Shaping a minibinder against a DUF192 protein

The surface this binder covers consists of a short helix, the partly hydrophobic loop that follows it, and a neighbouring loop bearing a tryptophan and an arginine. It belongs to a DUF192 domain-containing protein from Rhodobacterales.

Target sequence: MGKRGSTAFIGATFATLGFAGASFAACSQDTVSVRGDFGSAQFTVAVADTIAERSLGLMFVEQMATMQGMLFVYERPQSVSFWMRNTLIPLDLVFVDETGVIRNMSAMAQPLDETPIFGGSDIQFVLEINGGLADRLGLDVGDEMQHISFGADAVWPCAPS

Starting binder, 83 residues: MKLTPEEHKEGRVAKEKLRKAIKEMKEAKAAGDKVGAEAALKEFKKVAKKSKKYFPPPLAGSSDGGLSLSEIVQELSKEVESI

The predicted pose of the binder on its target:
Amino acid sequence: MGKRGSTAFIGATFATLGFAGASFAACSQDTVSVRGDFGSAQFTVAVADTIAERSLGLMFVEQMATMQGMLFVYERPQSVSFWMRNTLIPLDLVFVDETGVIRNMSAMAQPLDETPIFGGSDIQFVLEINGGLADRLGLDVGDEMQHISFGADAVWPCAPS
Amino acid sequence: MKLTPEEHKEGRVAKEKLRKAIKEMKEAKAAGDKVGAEAALKEFKKVAKKSKKYFPPPLAGSSDGGLSLSEIVQELSKEVESI
Repeated sequence: MGKRGSTAFIGATFATLGFAGASFAACSQDTVSVRGDFGSAQFTVAVADTIAERSLGLMFVEQMATMQGMLFVYERPQSVSFWMRNTLIPLDLVFVDETGVIRNMSAMAQPLDETPIFGGSDIQFVLEINGGLADRLGLDVGDEMQHISFGADAVWPCAPS
Repeated sequence: MKLTPEEHKEGRVAKEKLRKAIKEMKEAKAAGDKVGAEAALKEFKKVAKKSKKYFPPPLAGSSDGGLSLSEIVQELSKEVESI
């Protein structure tokens, strides 16, 4: 008899808290959220979702605000390599699969370094943020990302608009 | 050859103009505005020609080294033709 109240309380409370974190009327083009054992963080991003925009990237940017970045969006999962050609600030590169899970990171990619950085083979999204920030926040492989660009298979979906 | 700090500023100004032209192209395409898309392409080409030295072509075979400016022009031209 107490299990009915406890089951409804537990299921409604904890499942709702999990899905309350998924209640995302606030998903927008310019906001990326990340959650994991560290907690959660939000970044303000420019989105590069065409080959033309991705080709220009953050070249010649001399500074970004602490929580600013760029989200690179590919049409499908694929093998991804990045370089720091004409990139003037150190960056953390966060490589994300089609479901929004971080699969790899390259910390403190160095300005002007044209050595290719291989991100992975099933990558559909890449977040570039200020170098050192991923470590300071505690981002890790397996953390979950949210953005309006993630499709129906997202592990952390936006609410229907 | 290493760019000077002043050339980094010139590269940044050029990149901002190129990104603005791409944004205007996207907006024109979404609106079915071929004249606006052609104007955006013309601006992109003009800036790309003046700023070519800041955007050397990518390494051959790079899957994500990006396109050269001339390759981007080819892609944008296809988009204008599709309107």

The binder's first helix lies along the target's A52 to F60, its long loop passes the target's W83 and R85, and its third helix reaches the target's A52. All structures and binding effects here are computed, not measured. Each mutant changes only the binder and is compared with the template, the best design so far.

What follows from P to L at position 56, L to Y at 67 and I to V at 72?

Result: a large predicted loss. The backbone of binder residue 56 stops hydrogen bonding to the target's R85, and that of 67 to the target's S55. The binder's Y67 and V72 still touch the target's I51 and A52, respectively, so the trouble may lie in how the loop sits.

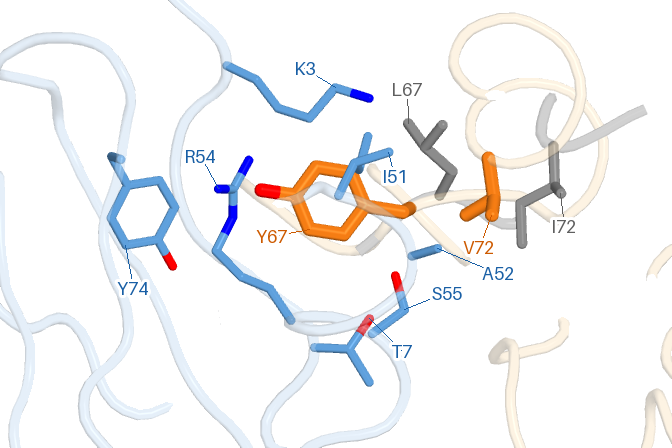
L to Y at 67 and I to V at 72 near the target's I51, A52 and S55, with old side chains gray, new ones orange and target residues blue. Each close-up shows one of several predicted models, with close polar atoms joined by dashes; the text follows the consensus of the predictions, so the two can differ.

How about K to R at position 26, L to K at 59 and L to E at 69?

Result: predicted binding drops sharply. The binder's R26 preserves the salt bridges to the target's D49 and E53. Both leucines give up faint contacts, and the binder's P57 loses its backbone bond to the target's R85. Charging these hydrophobic positions may unsettle the binder's own packing.

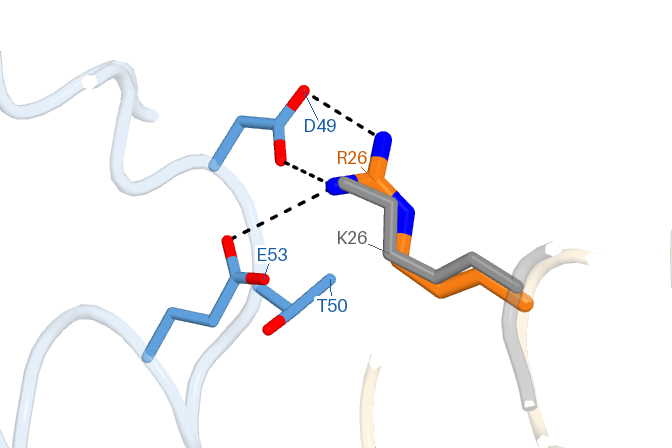
K to R at 26 beside the target's D49, T50 and E53.

What if K to L at position 26 joins P to L at 57 and L to E at 69?

Result: the mutant is predicted to diminish binding greatly. It cannot be placed reliably on the target, so its contacts are unknown. Leucine cannot form the lysine's salt bridges, but any of the changes could be responsible.

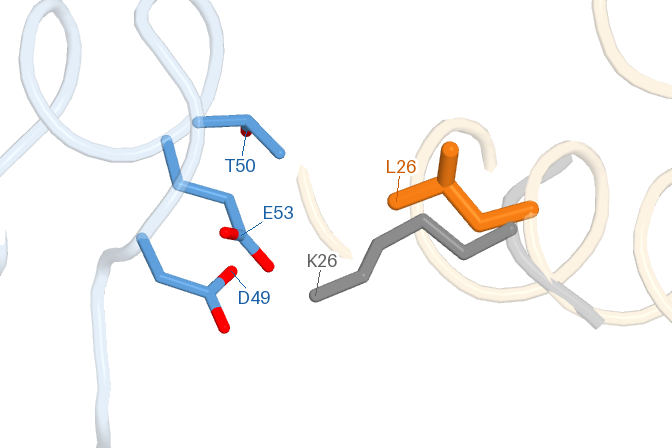
K to L at 26, overlaid on the template's pose, with the target's D49, T50 and E53.

What do K to G at position 15 and P to I at 58 do?

Result: a steep predicted loss. In the first helix, the binder's K15 lies against the target's L56 and M59 and hydrogen bonds to the backbone of G57 and M59. Glycine does none of this, and the binder shifts. Its I58 still meets the target's W83, which points suspicion toward position 15.

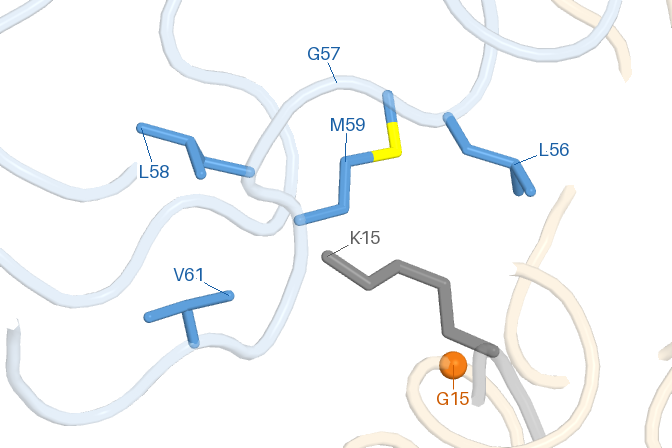
K to G at 15 beside the target's L56 to M59.

And I to K at position 22 with L to F at 67?

Result: predicted binding falls far, with no trustworthy placement. In the template, the binder's I22 rests on the target's A52 and E53, and its L67 on the target's I51. A charge or a rigid ring might fit these spots poorly.

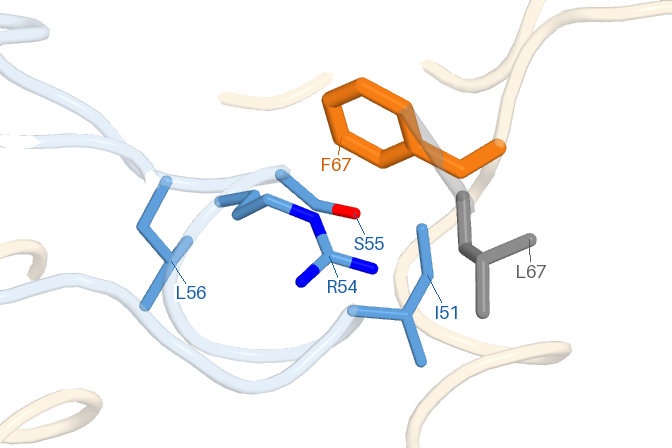
L to F at 67, overlaid on the template's pose, near the target's I51, S55 and L56.

What comes of A to S at position 60 and S to E at 62?

Result: a predicted gain, and this mutant becomes the template. Neither loop position touches the target consistently before or after, so contacts do not explain it. More polar side chains may simply suit an exposed loop.

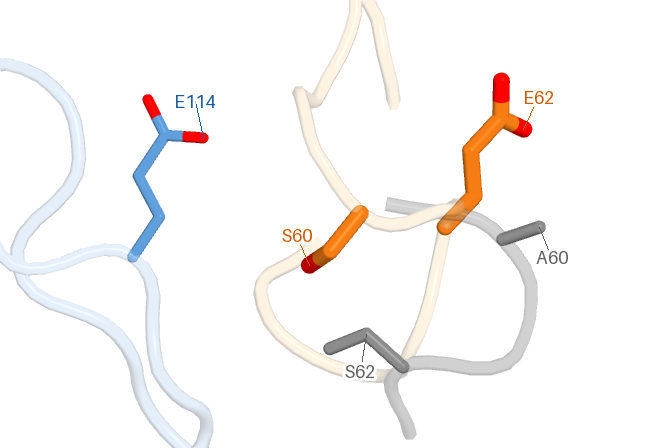
A to S at 60 and S to E at 62 with the target's E114, the old binder overlaid on the new pose.

How does the binder take K to W at position 15, L to V at 18 and F to W at 55?

Result: a major predicted loss. The binder's W15 spreads over the target's L56, M59 and F60 but lacks the lysine's hydrogen bonds. Its V18 stays on the target's L56, while its W55 leaves M59 and F60 for S55 and R85. The binder shifts and its P58 comes off the target's W83, suggesting that the bulkier rings pry the interface out of register.

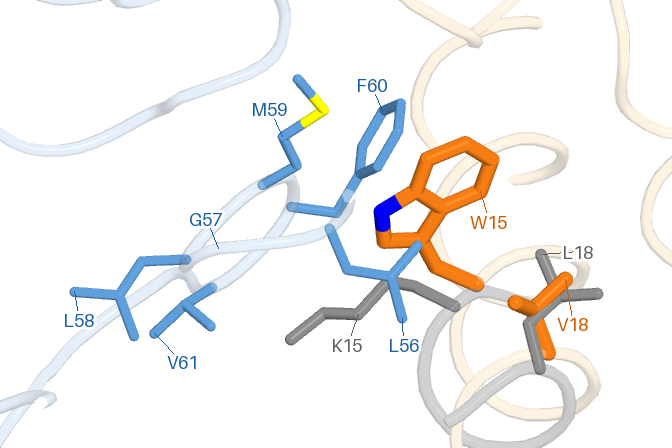
K to W at 15 and L to V at 18 against the target's L56 to V61.

What about G to K at position 65, L to K at 67 and L to V at 69?

Result: these changes are predicted to diminish binding heavily. Yet the binder's K65 gains a salt bridge to the target's E128, packing against F72 and F82, and hydrogen bonds to S55 and W83. Its K67 keeps the leucine's contacts, and only a faint one disappears at 69. The contacts do not account for the loss, and more of them need not mean a better design.

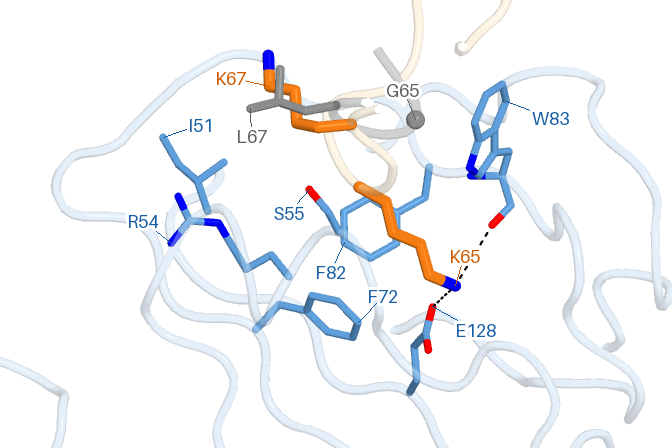
G to K at 65 and L to K at 67 among the target's I51, S55, F82, W83 and E128.

Where do G to A at position 11, K to N at 15 and P to R at 58 lead?

Result: to a large predicted loss. The binder's A11 settles against the target's F60. Its N15 still bonds to the target's M59 backbone but no longer reaches L56 or G57, and its R58 leaves W83 to graze R85, a like charge. These losses plausibly outweigh the new packing.

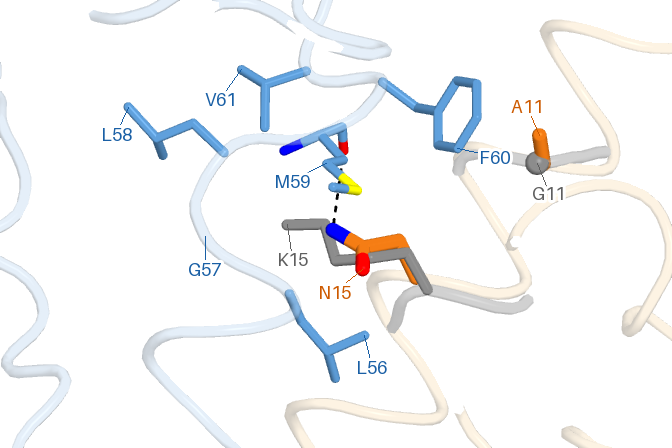
K to N at 15 and G to A at 11 beside the target's L56 to V61.

Suppose P to R at position 58 comes with G to H at 66 and L to T at 67?

Result: predicted binding is much weaker. The binder shifts, and its H66 takes over the target's W83 as its R58 loses contact. Its T67 stays on the target's I51, but the loop's backbone bonds to the target's S55 and R85 vanish. Replacing proline and glycine probably reshapes the loop.

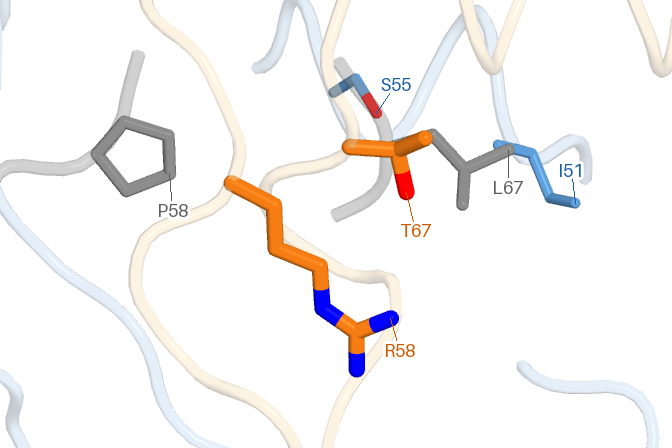
P to R at 58 and L to T at 67 with the target's I51 and S55, the old binder overlaid on the new pose.

What happens with R to L at position 12 and I to W at 22?

Result: a severe predicted loss, without a dependable model of the complex. The binder's R12 had leaned on the target's F60. Tryptophan may be too large where the binder's I22 meets the target's helix, though the changes cannot be separated.

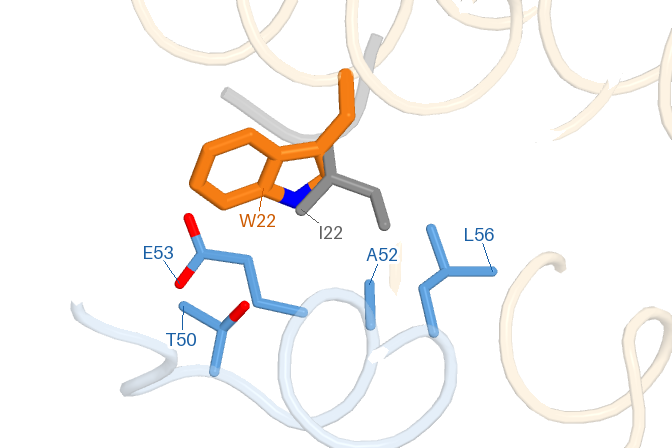
I to W at 22 near the target's A52, E53 and L56.

How do P to Y at position 56 and P to E at 58 fare?

Result: the pair is predicted to diminish binding substantially. The binder's Y56 loses the backbone bond to the target's R85, and its E58 only brushes W83 and R85. Proline restricts the backbone and stacks well on aromatic rings, so both loop shape and packing may suffer.

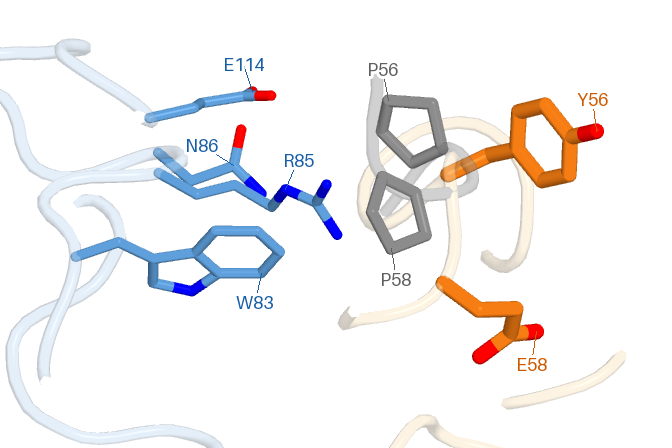
P to Y at 56 and P to E at 58 near the target's W83 and R85.

What about G to A at position 11, R to Y at 12 and K to E at 50?

Result: this combination is predicted to boost binding and becomes the template. The binder's A11 presses on the target's F60, and its Y12 covers F60 and V61, where arginine reached only F60. Its I22 takes over the target's L56 from its L18, while position 50 stays out of contact. Fuller cover of this hydrophobic patch is a likely reason, though no change is tested alone.

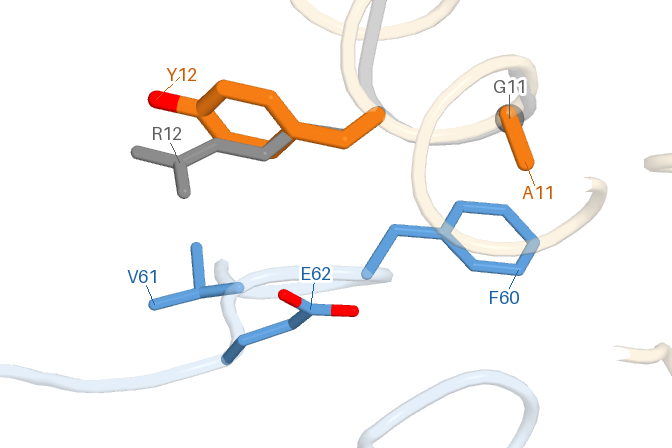
R to Y at 12 and G to A at 11 beside the target's F60, V61 and E62.

What is the effect of K to V at position 15, I to V at 22 and G to A at 61?

Result: a predicted loss. The binder's V15 touches only the target's F60, forfeiting the lysine's hydrogen bonds, and its shorter V22 misses L56. Position 61 remains out of contact. The binder's R19 steps in at the target's L56 and G57, apparently without fully compensating.

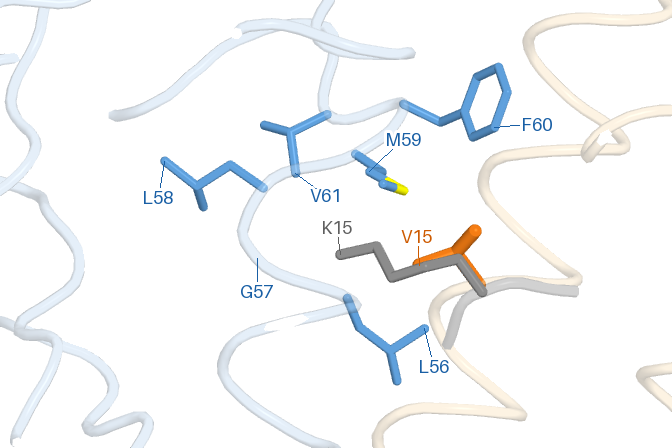
K to V at 15 along the target's L56 to V61.

And F to M at position 55, L to M at 67 and E to D at 75?

Result: predicted binding declines steeply. The binder's M55 holds the target's F60 but loses M59, its shorter D75 scarcely reaches the target's I51, and its M67 keeps the leucine's contacts. Flexible methionines may fill these sites less firmly, but the contact changes look small for such a drop.

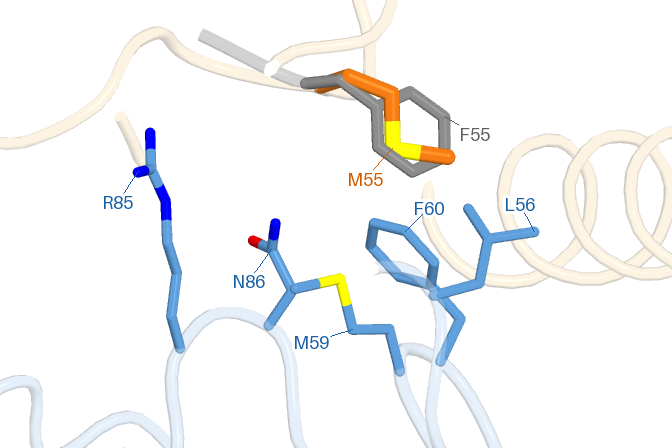
F to M at 55 near the target's L56, M59 and F60.

What do I to L at position 72 and S to A at 77 bring?

Result: they are predicted to diminish binding. In the third helix, the binder's L72 meets the target's A52 and S55 just as isoleucine does, and position 77 makes no lasting contact either way. The contacts leave this outcome unexplained.

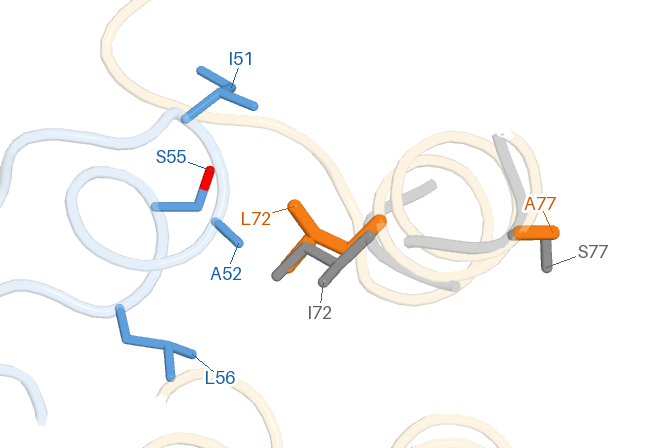
I to L at 72 and S to A at 77 with the target's I51, A52 and S55.

What if Y to F at position 12 accompanies K to A at 26 and G to P at 65?

Result: predicted binding is essentially unchanged, and the template stays. The binder's F12 still covers the target's F60 and V61, so the hydroxyl seems dispensable. Its A26 gives up the salt bridges to the target's D49 and E53. However, its R19 now pairs with the target's E53 and its P65 lies on S81, F82 and W83, so gains may offset losses.

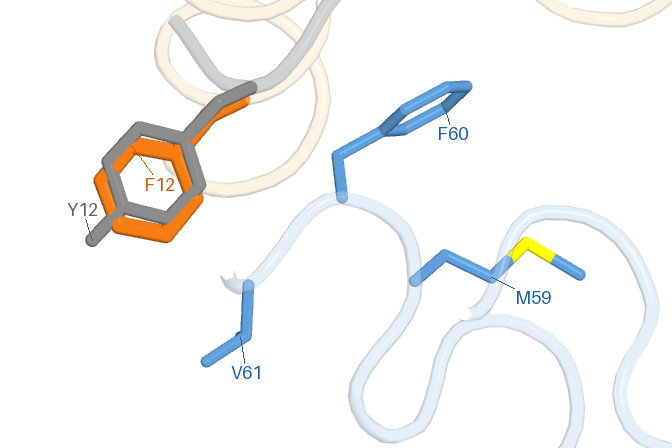
Y to F at 12 beside the target's M59, F60 and V61.

How about K to F at position 15, Y to E at 54 and L to I at 59?

Result: a large predicted loss. The binder's F15 touches the target's L56 and F60 but cannot donate the lysine's hydrogen bonds. Its E54 abandons the target's F60, and its I59 loses a faint contact. Although its R19 picks up the target's G57 and M59 backbone, the binder shifts and its I22 leaves the target's helix.

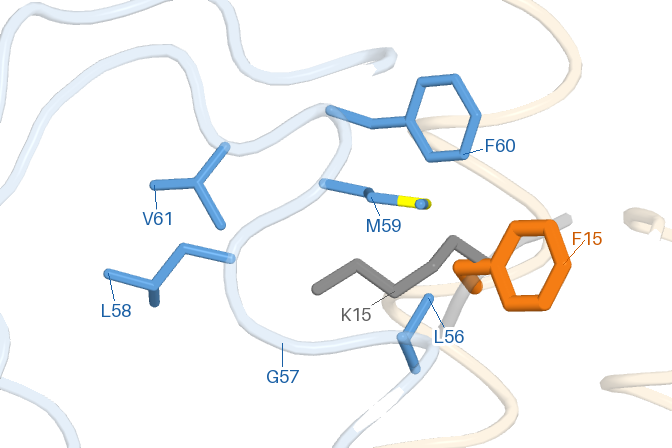
K to F at 15 against the target's L56 to V61.

The best design overall carries A to S at 60 and S to E at 62, plus G to A at 11, R to Y at 12 and K to E at 50. It is predicted to bind better than the start, with a confidently modelled interface.

Final binder: MKLTPEEHKEAYVAKEKLRKAIKEMKEAKAAGDKVGAEAALKEFKKVAKESKKYFPPPLSGESDGGLSLSEIVQELSKEVESI

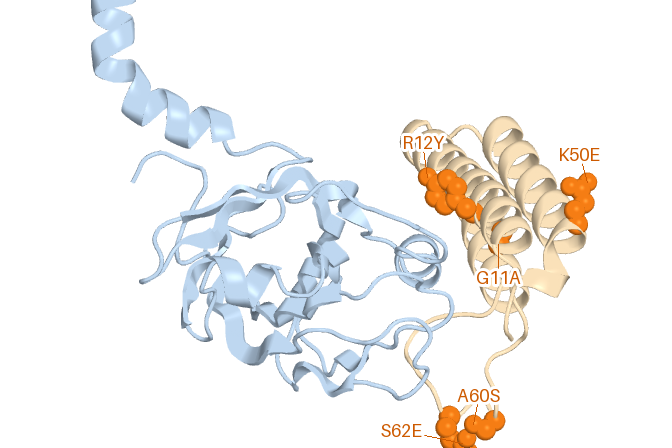
The final complex, target pale blue and binder pale orange, with side chains that differ from the start as orange spheres.

The predictions favor a binder that covers the target's F60 and V61, using alanine at binder position 11 and aromatic rings at 12, 54 and 55. They favor lysine at 15, long enough to cross the target's L56 and polar enough to bond to the G57 and M59 backbone; every mutant replacing it fares worse. The target's helix suits aliphatic side chains, namely the binder's I22, L67 and I72, with its E75 also resting on the target's I51. The binder's K26 complements the target's D49 and E53 but appears replaceable when other contacts form.

In the binder's loop, the predictions favor prolines at 56 and 58 facing the target's R85 and W83, and the polar pair at 60 and 62. They disfavor mutants with bulky rings at 15, 22 or 67, charges at 58, 59 or 69, or broken loop backbone bonds to the target's S55 and R85. Because changes always come in groups, these preferences for single positions remain inferences.